Changing a minibinder against an HRDC domain-containing protein

The target is an HRDC domain-containing protein from Bacteroidota.

Target sequence: MKIKHFQLRLANDCLQADEDNLNEFLKTVVVEKTIQQLVMVGQTPYWSVLVFYNVVTSFGKHKQEKTAIDISSFTKDEKARYEALRTWRSESARQQALPGYILASNAELATIARLNPTSVEELQTVKGMGEKKISKYGEEIIYLLNADNTNVL

Starting binder sequence: NPAPDFEAMSDAELRALTERYMVEIMRRNLGGRGGVKTESRVVGLSREQLKEAARLTFARHEELARQ

Predicted starting complex, target first:
Amino acid sequence: MKIKHFQLRLANDCLQADEDNLNEFLKTVVVEKTIQQLVMVGQTPYWSVLVFYNVVTSFGKHKQEKTAIDISSFTKDEKARYEALRTWRSESARQQALPGYILASNAELATIARLNPTSVEELQTVKGMGEKKISKYGEEIIYLLNADNTNVL
Amino acid sequence: NPAPDFEAMSDAELRALTERYMVEIMRRNLGGRGGVKTESRVVGLSREQLKEAARLTFARHEELARQ
Repeated sequence: MKIKHFQLRLANDCLQADEDNLNEFLKTVVVEKTIQQLVMVGQTPYWSVLVFYNVVTSFGKHKQEKTAIDISSFTKDEKARYEALRTWRSESARQQALPGYILASNAELATIARLNPTSVEELQTVKGMGEKKISKYGEEIIYLLNADNTNVL
Repeated sequence: NPAPDFEAMSDAELRALTERYMVEIMRRNLGGRGGVKTESRVVGLSREQLKEAARLTFARHEELARQ
């Protein structure tokens, strides 16, 4: 875990720029917590922001590709669902400015592709799909899989 | 929303309110990232400094809320 400091100056012409600089950094890392302290420099207040973070392993897609996912044994339908889920993950992660593995790992997507769940309840049986992920993405995943199943026919 | 009456507030109330505004500002900047804890602290300021910090932090909070 690493720490980075930012200054948010409260003057009107500085604050937006300082926030933009902070936000650009936040997009590149996995944030664990932030601590803000108001600091005076002479008569001028600013917010001192400590960001506690881990580096995004953009290596995460490399790690995930290495660790679990031999799809050579998947059926054609399983491969198609796996690729659809990966496309969904990439697009959703990009829209949210998050690393893709935060939404779901390659191993989780592979398990979902093989299970082909038809309900959020079935999705809950996938190892690593906790209540938080399911509440955020569960219906979207089921919708995607239902659309893909229809196309198989 | 209209600005709070900062002149009517105690130092402790000003401190707590300013801390709350900053937490809310950070939550907006964090963009709904779940599981991220955020904490703001205001210490060691005079009453005049507290009122000015509260006013400025509130102004930013309201600007972001309008977005």

Every structure and every effect on binding described here comes from computation, not from experiment.

Q: Round 1 changes the binder's K to Q at position 37, in its strand, and Q to E at position 49, in its second helix. What happens?

A: The design ranks about level with the parent sequence, the best design so far, which stays in place. Position 37 still hydrogen-bonds to target T34 through the backbone, which needs no particular side chain. E49, shaped much like glutamine, still rests against target M40.

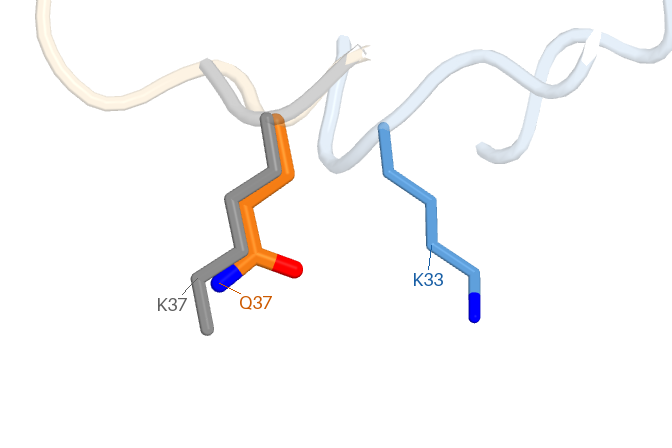
K to Q at position 37 near target K33, with the old binder overlaid on the new pose, the old side chain gray, the new one orange and target residues blue. Each close-up shows one of several predicted models, with close polar atoms joined by dashes; the text follows the consensus of the predictions, so the two can differ.

Q: What follows from N to S at position 1, the binder's first residue?

A: Predicted binding is essentially unchanged, and the parent sequence stays. Neither residue makes lasting contact with the target.

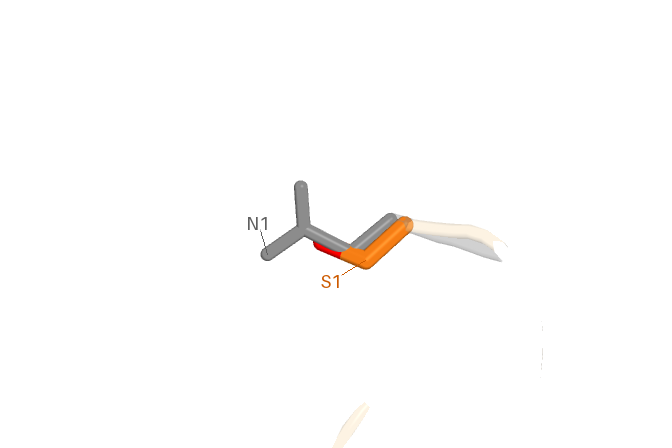
N to S at position 1, with no target residue close enough to draw.

Q: How does V to W at position 43, in a binder loop, fare?

A: It ranks about the same and is not kept. Both side chains only graze target Q37, so the large ring seems to find little to cover.

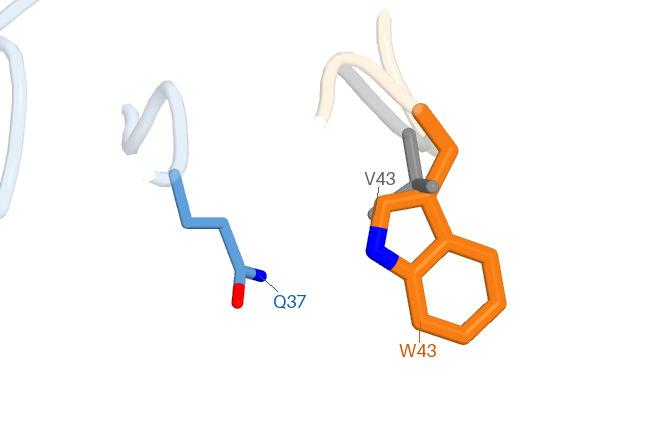
V to W at position 43, beside target Q37.

Q: What comes of V to D at position 23, in the binder's first helix, with L to A at position 50, in its second?

A: The pair makes no real difference to the ranking and is dropped. Neither original residue engages the target. D23 merely brushes target Q36, and A50 remains out of contact.

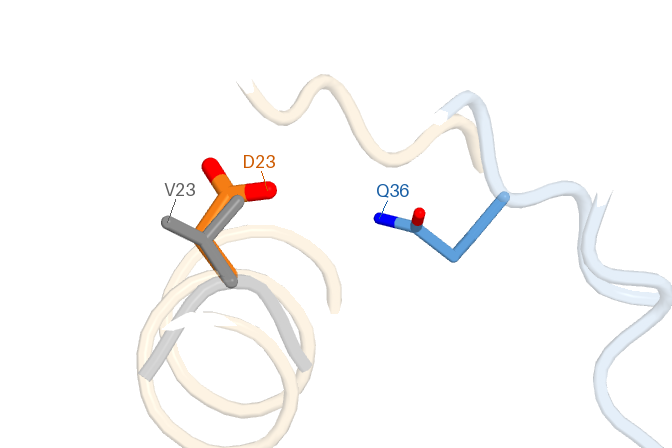
V to D at position 23, near target Q36.

Q: Round 5 tries T to F at position 18, in the binder's first helix. What is the effect?

A: The change is predicted to destabilize the complex greatly and is discarded. T18 lies against target W47, and F18 reaches target L38 as well. Despite new contacts elsewhere, binder V42 leaves W47, A53 shifts from L38 to target P45, and T57 loses its hydrogen bond to W47. The ring probably crowds a patch that is already well filled.

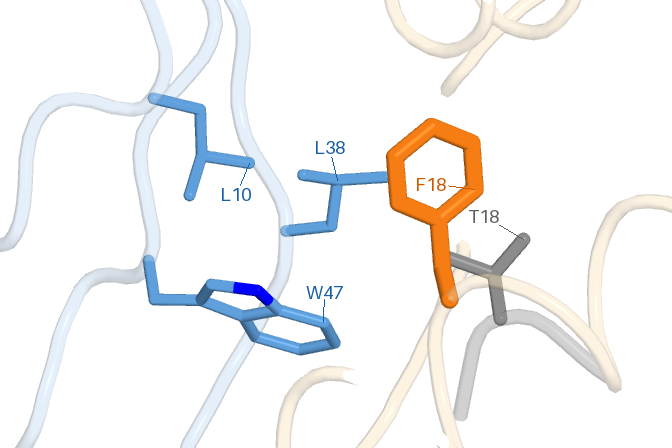
T to F at position 18, with target L10, L38 and W47.

Q: How does the binder do with L to M at position 30, in the first helix, and E to M at position 39, in the strand?

A: It is expected to be a weaker binder, so the parent sequence stands. L30 sits against the nonpolar target residues L26 and V31, whereas M30 only skims them and T34. Position 39 keeps its backbone hydrogen bonds to target T34 and Q36. Looser packing at position 30 is a plausible cause, though the changes are not tested apart.

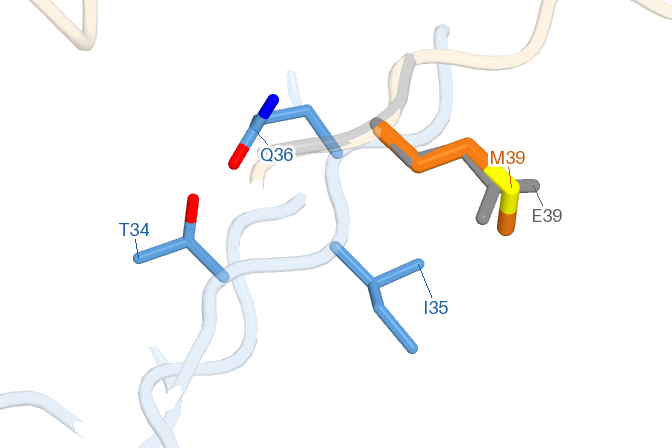
E to M at position 39, alongside target T34, I35 and Q36.

Q: What about R to Q at position 15, in the binder's first helix, with T to H at position 57, in its second?

A: This design ranks lower and is set aside. Position 15 is out of contact either way. H57 retains threonine's packing and hydrogen bond with target W47 and also reaches target L10. Binder A53 loses target L38, however, and the salt bridge to target E19 passes from binder R60 to R28, with N29 also meeting E19. The larger histidine may shift the helices, but its share is not isolated.

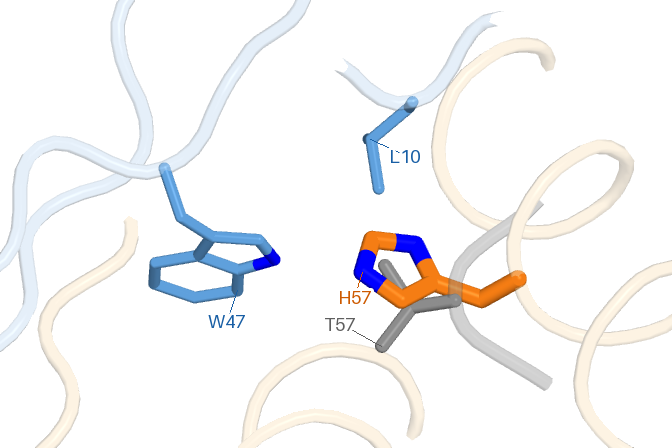
T to H at position 57, with target L10 and W47.

Q: Round 8 makes the change M to L at position 22, in the binder's first helix. How does it compare?

A: It is predicted to bind more weakly and is not kept. M22 spans target Q36 and W47, while L22 reaches only W47. Binder I25 gains contact with W47, but T18 and S40 lose theirs, and T38 loses its hydrogen bond to Q36. A shorter, branched side chain apparently fits less well than flexible methionine.

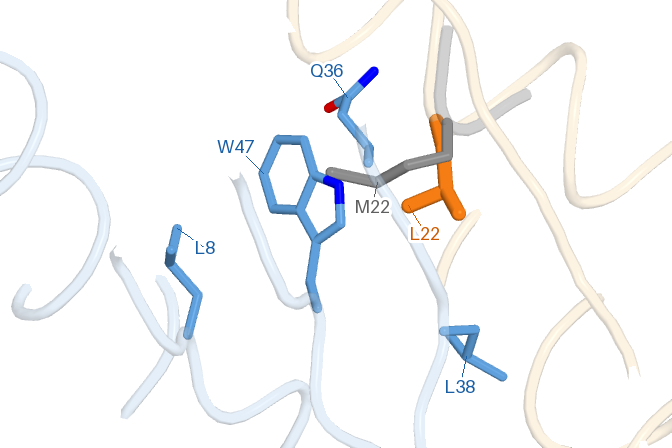
M to L at position 22, among target L8, Q36, L38 and W47.

Q: What does K to F at position 37, in the binder's strand, do?

A: The ranking hardly moves, and the parent sequence remains. The backbone pairing with target T34 persists, and the ring's added contact with target K33 brings no evident benefit.

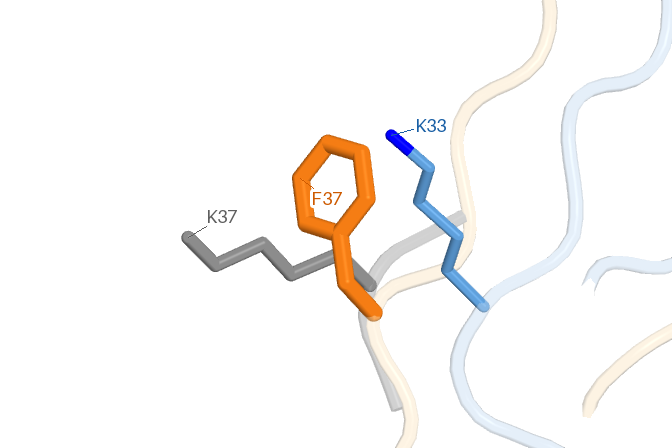
K to F at position 37, beside target K33.

Q: Round 10 combines R to M at position 60 and H to Y at position 61, both in the binder's second helix. What results?

A: The pair is predicted to stabilize the complex, and both changes enter the parent sequence. R60 lies against target L15 and E19, with a hydrogen bond to Q16 and a salt bridge to E19. M60 keeps the packing without those polar bonds, and position 61 stays out of contact. Methionine may cover this surface without the cost of stripping water from a charge, but neither change can be credited alone.

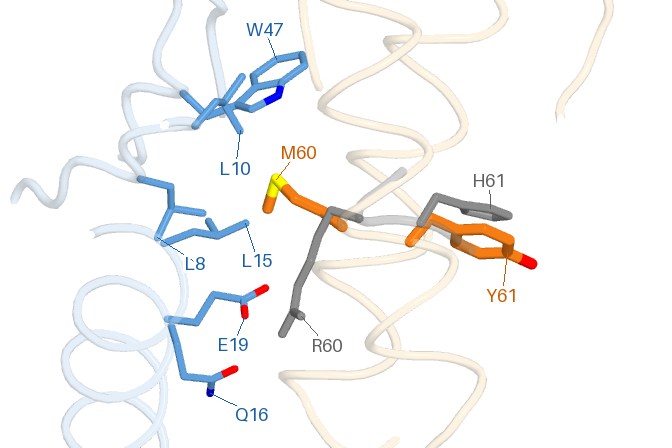
R to M at position 60 and H to Y at position 61, with target L8, L10, L15, Q16, E19 and W47.

Q: How does N to M at position 29, in the binder's first helix, turn out?

A: It is expected to be a stronger binder and becomes the parent sequence. N29 touches target N23, whereas M29 lies against target E19 and L22. The longer, nonpolar side chain probably helps by covering the leucine and the carbon portion of the glutamate.

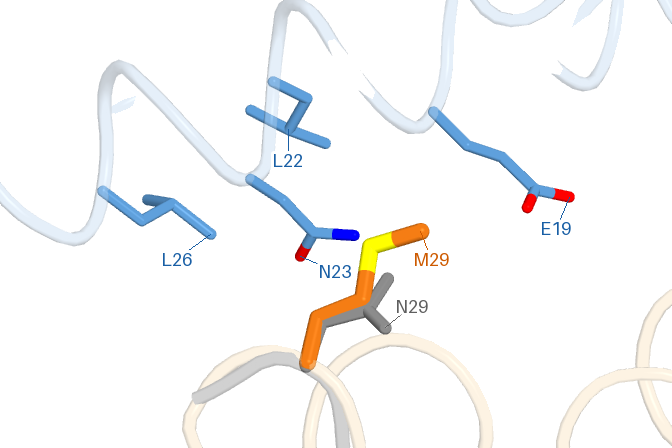
N to M at position 29 near target E19, L22, N23 and L26, with the old binder overlaid on the new pose.

Q: What is the effect of L to F at position 30, in the binder's first helix, with G to S at position 35, in the following loop?

A: The design ranks worse, and neither change is kept. F30 retains target L26 and V31 and adds T34, while S35 loses glycine's faint touch on target E32. These contacts do not explain the drop. The ring may fit poorly, or the loop may need glycine's flexibility.

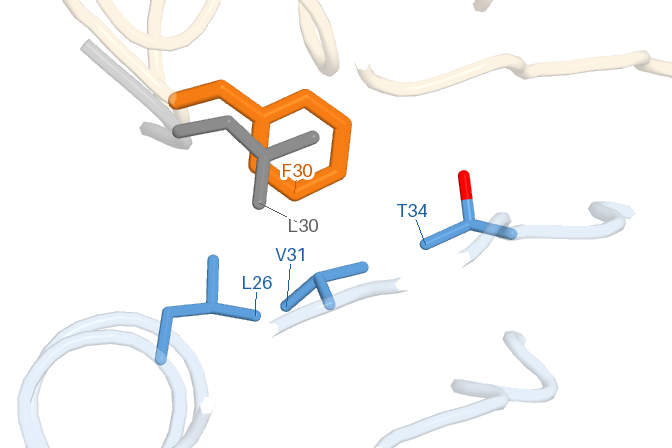
L to F at position 30, with target L26, V31 and T34.

Q: Round 13 tries M to Q at position 22, in the binder's first helix. How does it do?

A: It is predicted to bind far more weakly and is discarded. Q22 still meets target Q36 and W47 and even hydrogen-bonds to W47, while binder M60 shifts from target E19 toward L10. The new bond probably cannot repay the cost of burying a polar amide. Taken with the leucine result, this suggests the site needs both reach and nonpolar character.

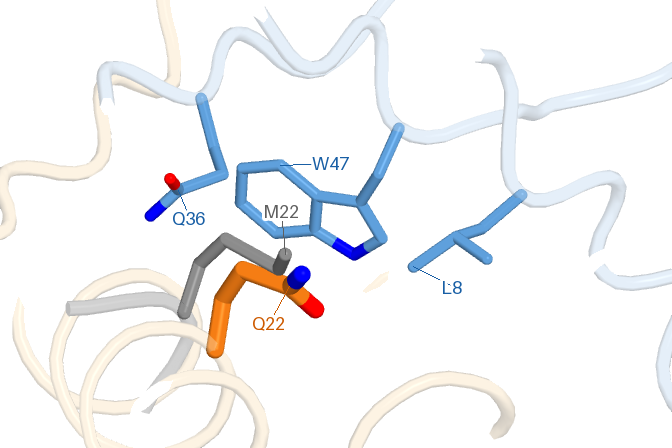
M to Q at position 22, with target L8, Q36 and W47.

Q: What happens with R to P at position 33, in a binder loop, and K to T at position 37, in the strand?

A: Predicted binding stays about level, so the parent sequence is retained. Proline gives up arginine's hydrogen bond to the backbone of target L26, which suggests that bond is dispensable. T37 preserves the backbone pairing with target T34.

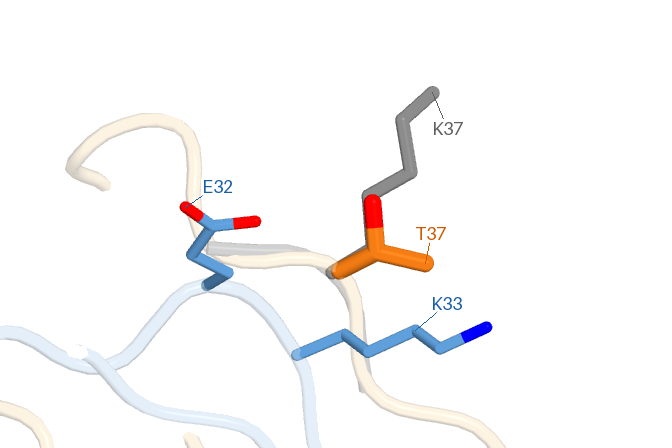
K to T at position 37, near target E32 and K33.

Q: What comes of L to N at position 64, in the binder's second helix?

A: It ranks much as the parent sequence does and is not adopted. Both residues only brush target E19, and a new contact between binder M29 and target N23 makes no apparent difference.

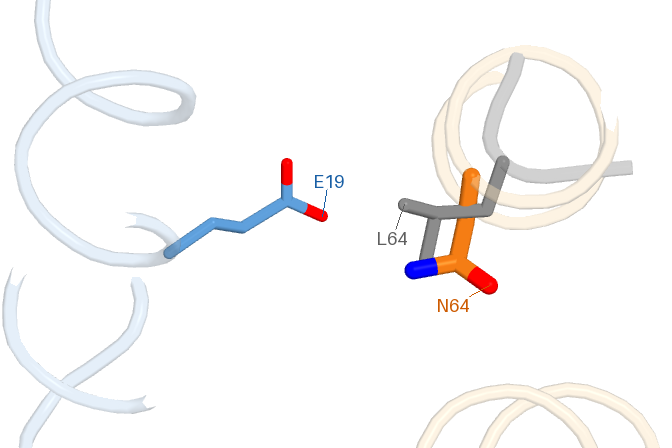
L to N at position 64, near target E19.

Q: How does Q to I at position 49, in the binder's second helix, fare?

A: The change is predicted to destabilize the complex and is dropped. I49 still touches target M40. Binder L56 loses target P45, although M26 gains target V49 and M29 gains target N23. Since glutamate is tolerated in round 1, the trouble may be isoleucine's branching close to the helix backbone, or its lack of a polar tip.

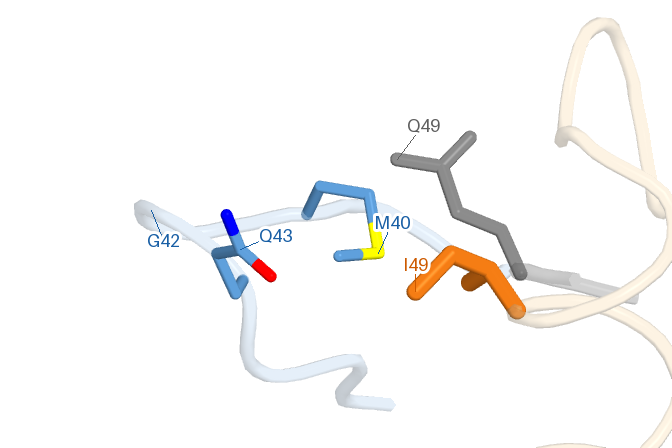
Q to I at position 49, with target M40, G42 and Q43.

The best design overall comes from round 11 and carries N to M at position 29, R to M at position 60 and H to Y at position 61. It ranks far higher than the start, and its interface is predicted with confidence.

Final binder sequence: NPAPDFEAMSDAELRALTERYMVEIMRRMLGGRGGVKTESRVVGLSREQLKEAARLTFAMYEELARQ

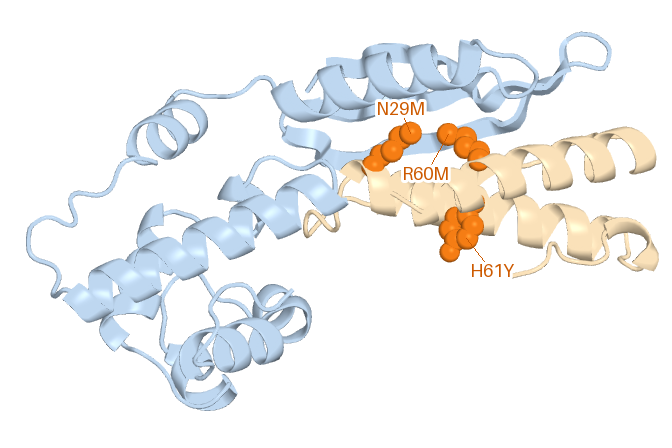
The whole final complex, with the target pale blue, the binder pale orange and side chains that differ from the start as orange spheres.

For this target, the predictions favor a binder strand, positions 37 to 41, that pairs through its backbone with target T34, Q36 and L38. Position 37 accepts varied side chains, while the small, polar T38 and S40 hydrogen-bond to target Q36. Around target W47 and L38, binder T18, M22, V42, A53 and T57 form a close fit, with compact residues favored at position 18 and probably 57, and flexible, nonpolar methionine at 22.

Along the target's helix, the predictions favor methionine at binder position 29, methionine at 60 as tested with Y61, and, less certainly, leucine at 30. Facing target M40, position 49 does best with glutamine or glutamate. They disfavor a large ring at 18, a branched or polar replacement at 22, and isoleucine at 49, and they show little gain from changing residues at the fringe of the interface.